User: What surface does this nanobody cover on its target, a PadR family transcriptional regulator from an Alphaproteobacteria bacterium?
Target: MNVATLCLGILALGDASGYEIKKRFDGPLKRIQQPSFGSIYPALTELTREGLVSCTVHAQEKRPDKKVYSITPAGRAHLKAALQESLPAPDRIHSDFLATMLFSDMLSPDFVARAVKDRIAFYRDMVDHTQCEHPSDAYSGGRAFVHGYARAVCSAAIAYLEAHAAETRQAAEDLRERRSSDATHATQPGDSAP
Starting nanobody: QVQLVESGGGLVQAGGSLRLSCTASGRTISDWPVAWFRQAPGKERDRVSAINLWLDLRWYHDSVKGRFTISRDNAKNTVYLQMNSLKPEDTAVYYCAATQILAAYEAEDFDYWGQGTQVTVSS

Predicted starting complex, target first:
Amino acid sequence: MNVATLCLGILALGDASGYEIKKRFDGPLKRIQQPSFGSIYPALTELTREGLVSCTVHAQEKRPDKKVYSITPAGRAHLKAALQESLPAPDRIHSDFLATMLFSDMLSPDFVARAVKDRIAFYRDMVDHTQCEHPSDAYSGGRAFVHGYARAVCSAAIAYLEAHAAETRQAAEDLRERRSSDATHATQPGDSAP
Amino acid sequence: QVQLVESGGGLVQAGGSLRLSCTASGRTISDWPVAWFRQAPGKERDRVSAINLWLDLRWYHDSVKGRFTISRDNAKNTVYLQMNSLKPEDTAVYYCAATQILAAYEAEDFDYWGQGTQVTVSS
Repeated sequence: MNVATLCLGILALGDASGYEIKKRFDGPLKRIQQPSFGSIYPALTELTREGLVSCTVHAQEKRPDKKVYSITPAGRAHLKAALQESLPAPDRIHSDFLATMLFSDMLSPDFVARAVKDRIAFYRDMVDHTQCEHPSDAYSGGRAFVHGYARAVCSAAIAYLEAHAAETRQAAEDLRERRSSDATHATQPGDSAP
Repeated sequence: QVQLVESGGGLVQAGGSLRLSCTASGRTISDWPVAWFRQAPGKERDRVSAINLWLDLRWYHDSVKGRFTISRDNAKNTVYLQMNSLKPEDTAVYYCAATQILAAYEAEDFDYWGQGTQVTVSS
């Protein structure tokens, strides 16, 4: 999704400066996209020129003037049309974790165990930040869908990683037992071949 | 099942101020879109101001920008509308509305409504 459409989406939820839009993508919306200031400000300029947002300048005592943007009726219509123009493209997955795990058979079992444990903690933190006090009451509509989807994906990933961590621990235990057995027995012709 | 109760309406001279309150009970609405609508006799309900409590973003109709301020107190499950520099044209019944629909805008998008509070601005 292009940055202009993302900015319109935020402004449909309320008036904001480019800084305030950026902060929403750094915080509560960080799993959707994280556009830069270098892309946000040109997008807002273009949206203003097209009449899709309006801009009001507010003087500030200790900072440059604050530009506050408001979505226009034309901007709301444009957002609705842009979101429906085509079906969403397939997700592009960029995962250093999966790339690392692809080559995990080249890595020490201890490193793999640490990486898996760290990734479980990452997903648990994400689930905690998407919790509600009462799931049936906290969200509805699009937000409830996104929240429920995210929880389902994170929960499935945690389940898989926990099972993998158990398998890794068992494999490491088996290896240590073999190494310890080899170290305590001098290799003899009849003993060296299982 | 959310219940909304408005307060703070009344009679005020032109140029005066009022603060409306909308308190929710039943369920926490700390992340919900909340809007103030107003309806003058014989007119449709107009959207005056809104706050997205999830993202802490605010919206104002052009006719009230610079005069009205919407705010929240999550500890009290309350949204406020501070109305300054009131004009006779601001005379209406003011309604608080809430919904879980993220980009709610039209009155029909809102599931829960308060009873309304009368604001009368005399010249």

Model: It covers helices and loops around target residues Leu13, Arg24, Arg76 and Arg143, numbering each chain sequentially. All structures and outcomes here are computed predictions, unverified by experiment. Each mutant is compared with the template, the best design so far.

User: Is L57V+W59R predicted to enhance affinity, weaken it or be neutral?

Model: To weaken it greatly. In the binder's CDR2, Leu57 rests against target Leu13 and Gly14, while Trp59 grazes Gly14 and Asp15. Valine shortens the reach and arginine adds charge, but the mutant has no reliable placement to show which matters.

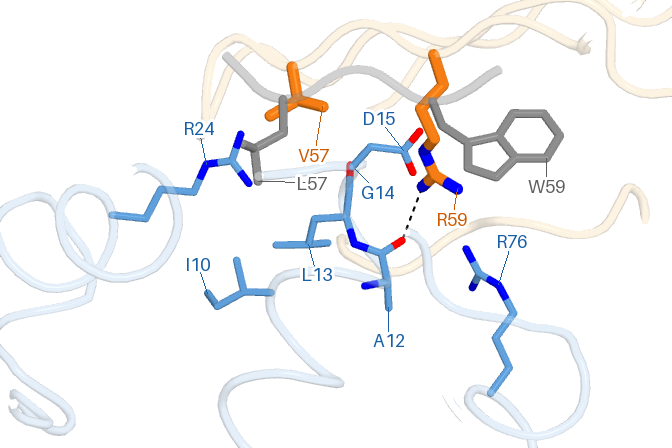
L57V+W59R near target Leu13, Gly14 and Asp15, with old side chains gray, new ones orange and target residues blue. In every panel, a dashed line is a polar contact in that particular model; the text counts only contacts that most of the models share.

User: With D31N+Y105R, does the binder hold on any differently?

Model: Yes, its predicted hold is far weaker, with no dependable pose. Binder Asp31 in CDR1 forms a salt bridge with target Arg143, which neutral asparagine cannot keep. Binder Tyr105 in CDR3 lies against target Arg76, which could repel an arginine.

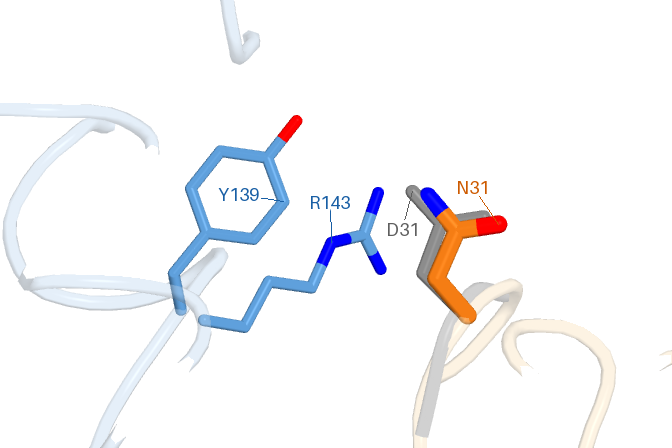
D31N near target Tyr139 and Arg143.

User: Should I expect D31N+L57A to leave binding intact?

Model: Expect a large change for the worse. The charge facing target Arg143 goes again, and alanine offers little surface to target Leu13 and Gly14. Either might explain the uncertain docking.

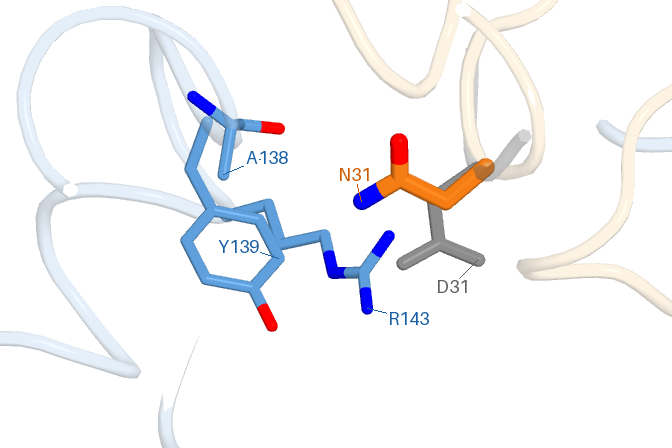
D31N near target Ala138, Tyr139 and Arg143.

User: How would you classify N52W+W54D?

Model: Strongly detrimental in the prediction, with no settled pose. In the binder's CDR2, Asn52 touches target Leu13, and Trp54 spans target Leu29 and Arg143. Tryptophan may crowd the first site, while aspartate gives up broad nonpolar contact at the second.

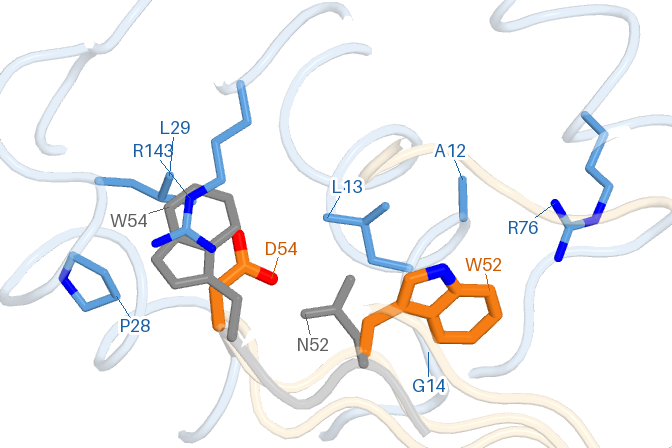
N52W+W54D near target Leu13, Leu29 and Arg143.

User: Does R27Y+L102G alter the grip?

Model: Yes, the modelled grip largely fails, leaving no trustworthy contacts. Binder Arg27 in CDR1 meets target Asp137, and binder Leu102 in CDR3 meets target Leu13. The swaps remove a complementary charge and a hydrophobic side chain together.

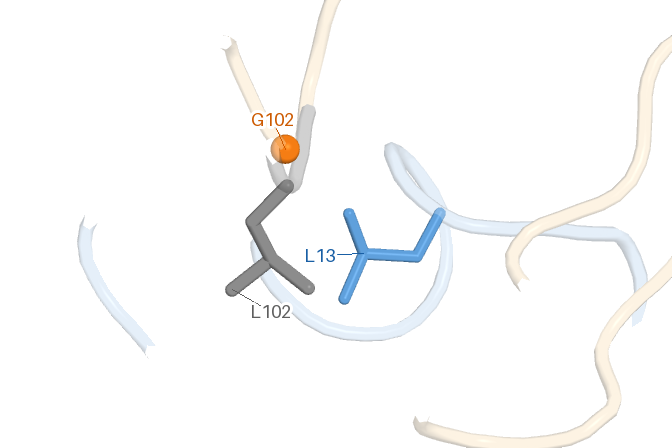
L102G near target Leu13.

User: Would D31N+L57P+Y105G preserve binding or change it?

Model: The prediction is much worse, and the placement uncertain. The swaps disturb the binder's contacts with target Arg143, Leu13 and Arg76, and proline may also distort CDR2.

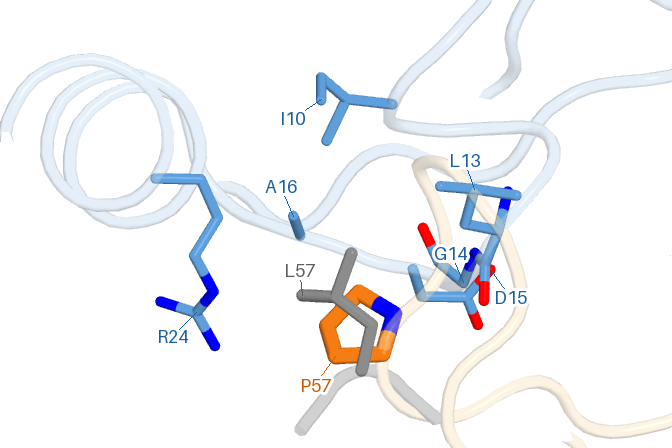
L57P near target Leu13, Gly14 and Asp15.

User: Is L57F+I101V+L102F enhancing, neutral or detrimental?

Model: Highly detrimental to predicted affinity, with no convincing pose. Both binder leucines touch target Leu13, where two rings may be too bulky. Binder Ile101 only brushes target Ser140, though its swap cannot be ruled out.

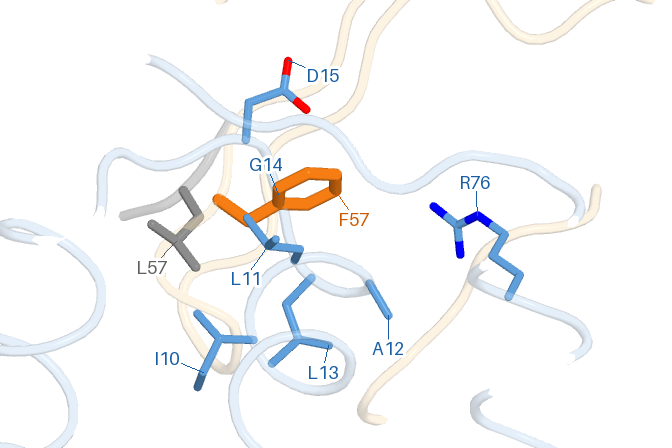
L57F near target Ala12, Leu13 and Gly14.

User: If we swap in R27L+L57Y+R58G, does the hold differ?

Model: Yes, it is predicted to fall sharply, without a clear pose. The binder loses its positive charge near target Asp137 and gains bulk by target Leu13. Binder Arg58 bonds backbone to backbone with target Asp15; glycine could still do that, but may loosen the loop.

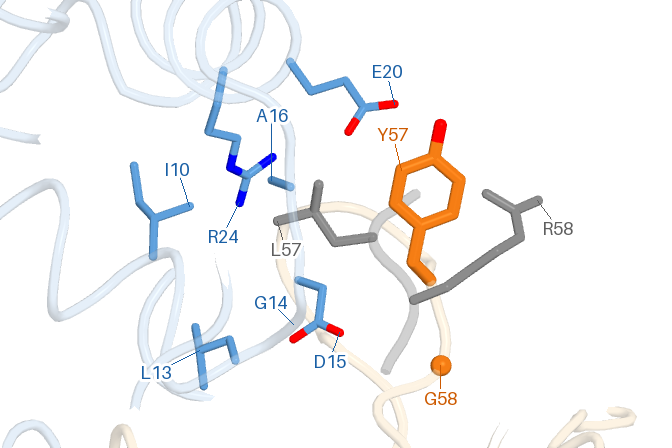
L57Y+R58G near target Leu13, Gly14 and Asp15.

User: What should I expect from D31S+L55R+A103G?

Model: Far poorer predicted binding, and no firm placement. Serine cannot keep the salt bridge to target Arg143. Binder Leu55 touches target Pro28 and hydrogen-bonds through its backbone to Arg24, so arginine would put like charges close together. Binder Ala103 has only a glancing contact with target Leu13 to lose.

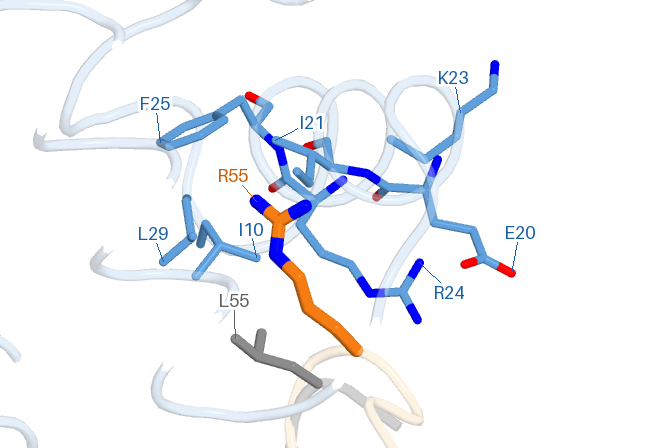
L55R near target Lys23, Arg24 and Leu29.

User: How does W32Y+E108S affect affinity?

Model: It is predicted to enhance it, and this mutant becomes the template. Binder Trp32 skims target Asp137 and Ala138, whereas Tyr32 makes no lasting contact, nor does position 108 before or after. Binder Thr28 now meets target His134, so CDR1 may settle differently, but neither swap can be credited alone.

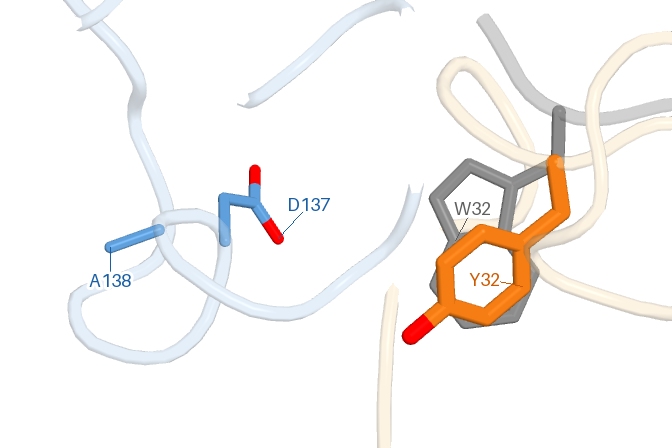
W32Y near target Asp137 and Ala138.

User: Does T28H+L57V change how it holds on?

Model: Yes, it loses much of its predicted hold and has no reliable pose. Histidine may fit poorly where binder Thr28 meets target His134. Valine again shortens the side chain facing target Leu13 and Gly14.

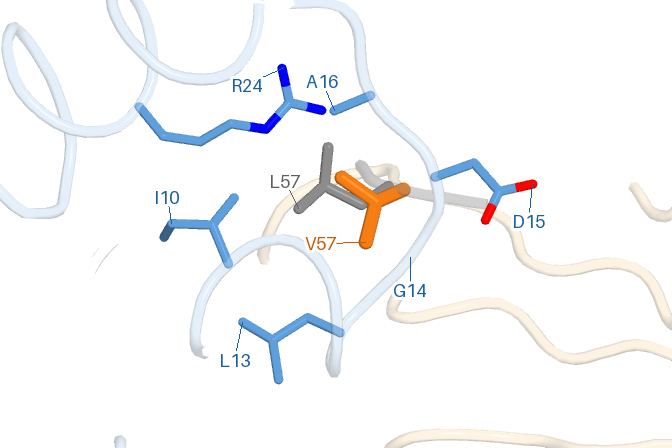
L57V near target Leu13, Gly14 and Asp15.

User: Should binding stay intact with D31N+Y32W+S108E?

Model: No, expect a steep decline. Reverting positions 32 and 108 leaves the starting nanobody with only D31N. The start docks and this mutant does not do so convincingly, suggesting that the salt bridge from binder Asp31 to target Arg143 matters, despite the like charge of target Asp137 nearby.

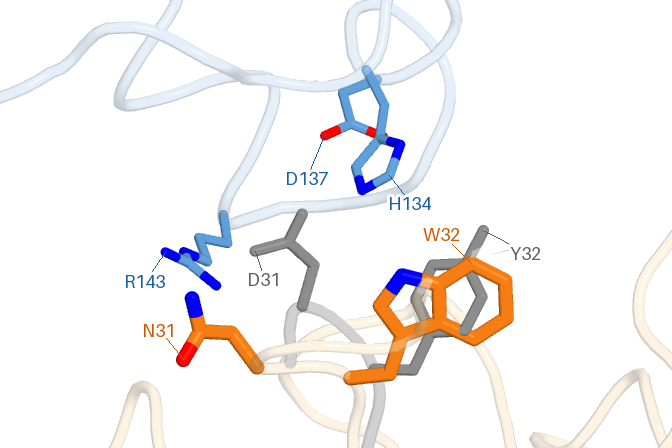
D31N+Y32W near target His134, Asp137 and Arg143.

User: How would you classify Y105F+A107P?

Model: Enhancing, by prediction, and both swaps carry forward. Binder Phe105 keeps tyrosine's contact with target Arg76 and adds Ala12. Binder position 107 stays off the target, though proline may stiffen CDR3. Elsewhere, binder Leu55 gains packing against target Arg24, while Thr28 leaves target His134.

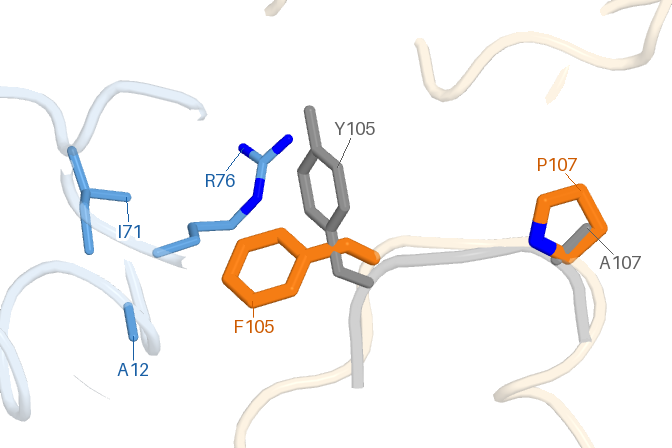
Y105F+A107P near target Ala12 and Arg76.

User: With I101L+F105Y, is the hold any different?

Model: Not really; it is predicted to be about the same, so the template stays. Binder Tyr105 still lies against target Arg76 and hydrogen-bonds to the Ala12 backbone, so either ring seems acceptable. Binder position 101 makes no consistent contact either way, and framework Lys65 loses its hydrogen bond to target Ser70.

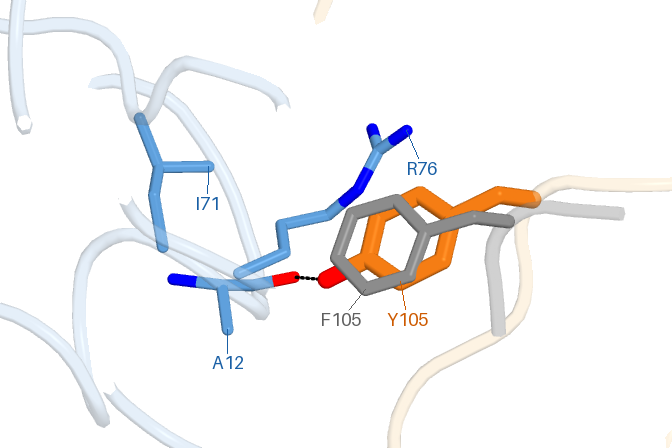
F105Y near target Ala12 and Arg76.

User: Should I expect P33A+I101L+F110Y to change binding?

Model: Yes, for the better in the prediction, making this the template. Binder positions 33 and 110 stay off the target, and Leu101 just grazes target Ser140. Binder Arg27 gains a salt bridge to target Asp137 and contact with His134, while packing is lost between binder Asn52 and target Leu13, and between binder Leu55 and target Arg24. The benefit may come indirectly from loop shape.

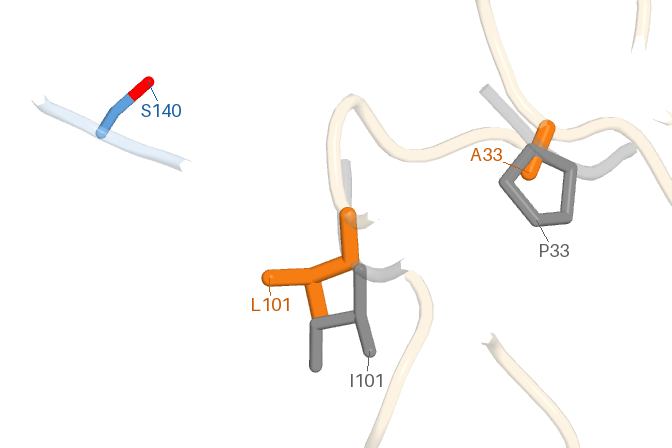
P33A+I101L, with target Ser140 drawn.

User: Is L55F+Q100I enhancing, neutral or detrimental?

Model: Predicted to be strongly detrimental. Binder Phe55 keeps leucine's contacts with target Arg24, Pro28 and Leu29 and adds Leu13. Binder Ile100 presses on target Ser140, which glutamine only brushes. However, binder Arg27 leaves target His134, Asp31 stops packing against target Arg143, and Asp56 loses its backbone hydrogen bond to target Arg24. The local gains may shift the binder at the expense of other contacts.

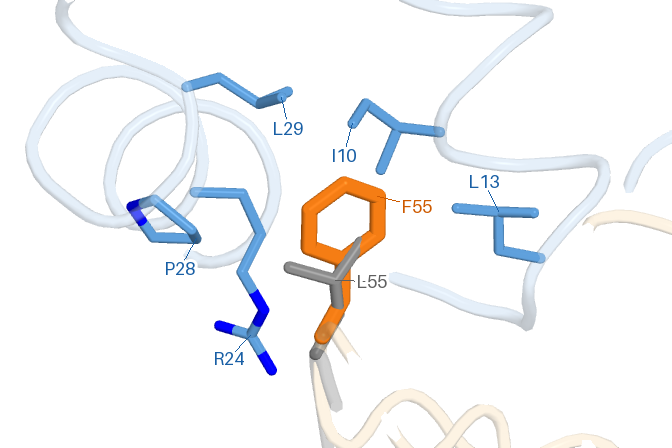
L55F near target Leu13, Arg24, Pro28 and Leu29.

User: Which design comes out best, and what does this target want?

Model: The best carries W32Y+P33A+I101L+Y105F+A107P+E108S+F110Y. Its predicted binding is far better than the start's, with moderate confidence in the interface.
Final nanobody: QVQLVESGGGLVQAGGSLRLSCTASGRTISDYAVAWFRQAPGKERDRVSAINLWLDLRWYHDSVKGRFTISRDNAKNTVYLQMNSLKPEDTAVYYCAATQLLAAFEPSDYDYWGQGTQVTVSS

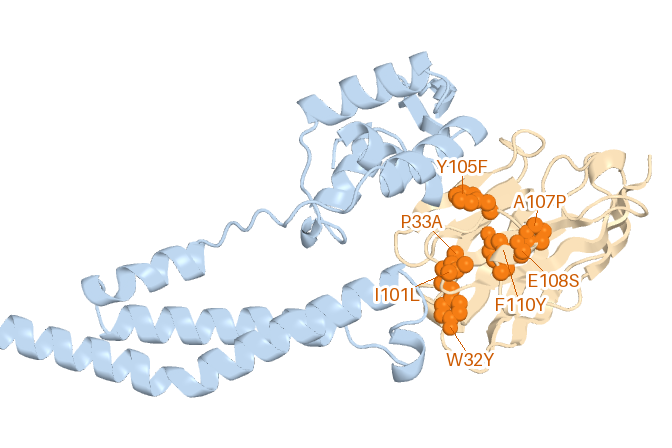
The final complex, with the target pale blue, the binder pale orange and side chains that differ from the start as orange spheres.

The predictions favor complementary charges in CDR1: binder Asp31 against target Arg143, and binder Arg27 against target Asp137. They favor binder leucines at 57 and 102 around target Leu13, Leu55 against target Pro28 and Leu29, and Trp54 across target Leu29, Arg143 and His147. Binder position 105 suits an aromatic ring beside target Ala12 and Arg76, and the CDR2 backbone should keep its hydrogen bonds to target Asp15 and Arg24.

They disfavor neutralizing binder Asp31, resizing those leucines, or placing arginine near target Arg24 or Arg76, though all but the first rest only on combined swaps. The predicted gains come from keeping these anchors and changing mostly residues with little direct contact.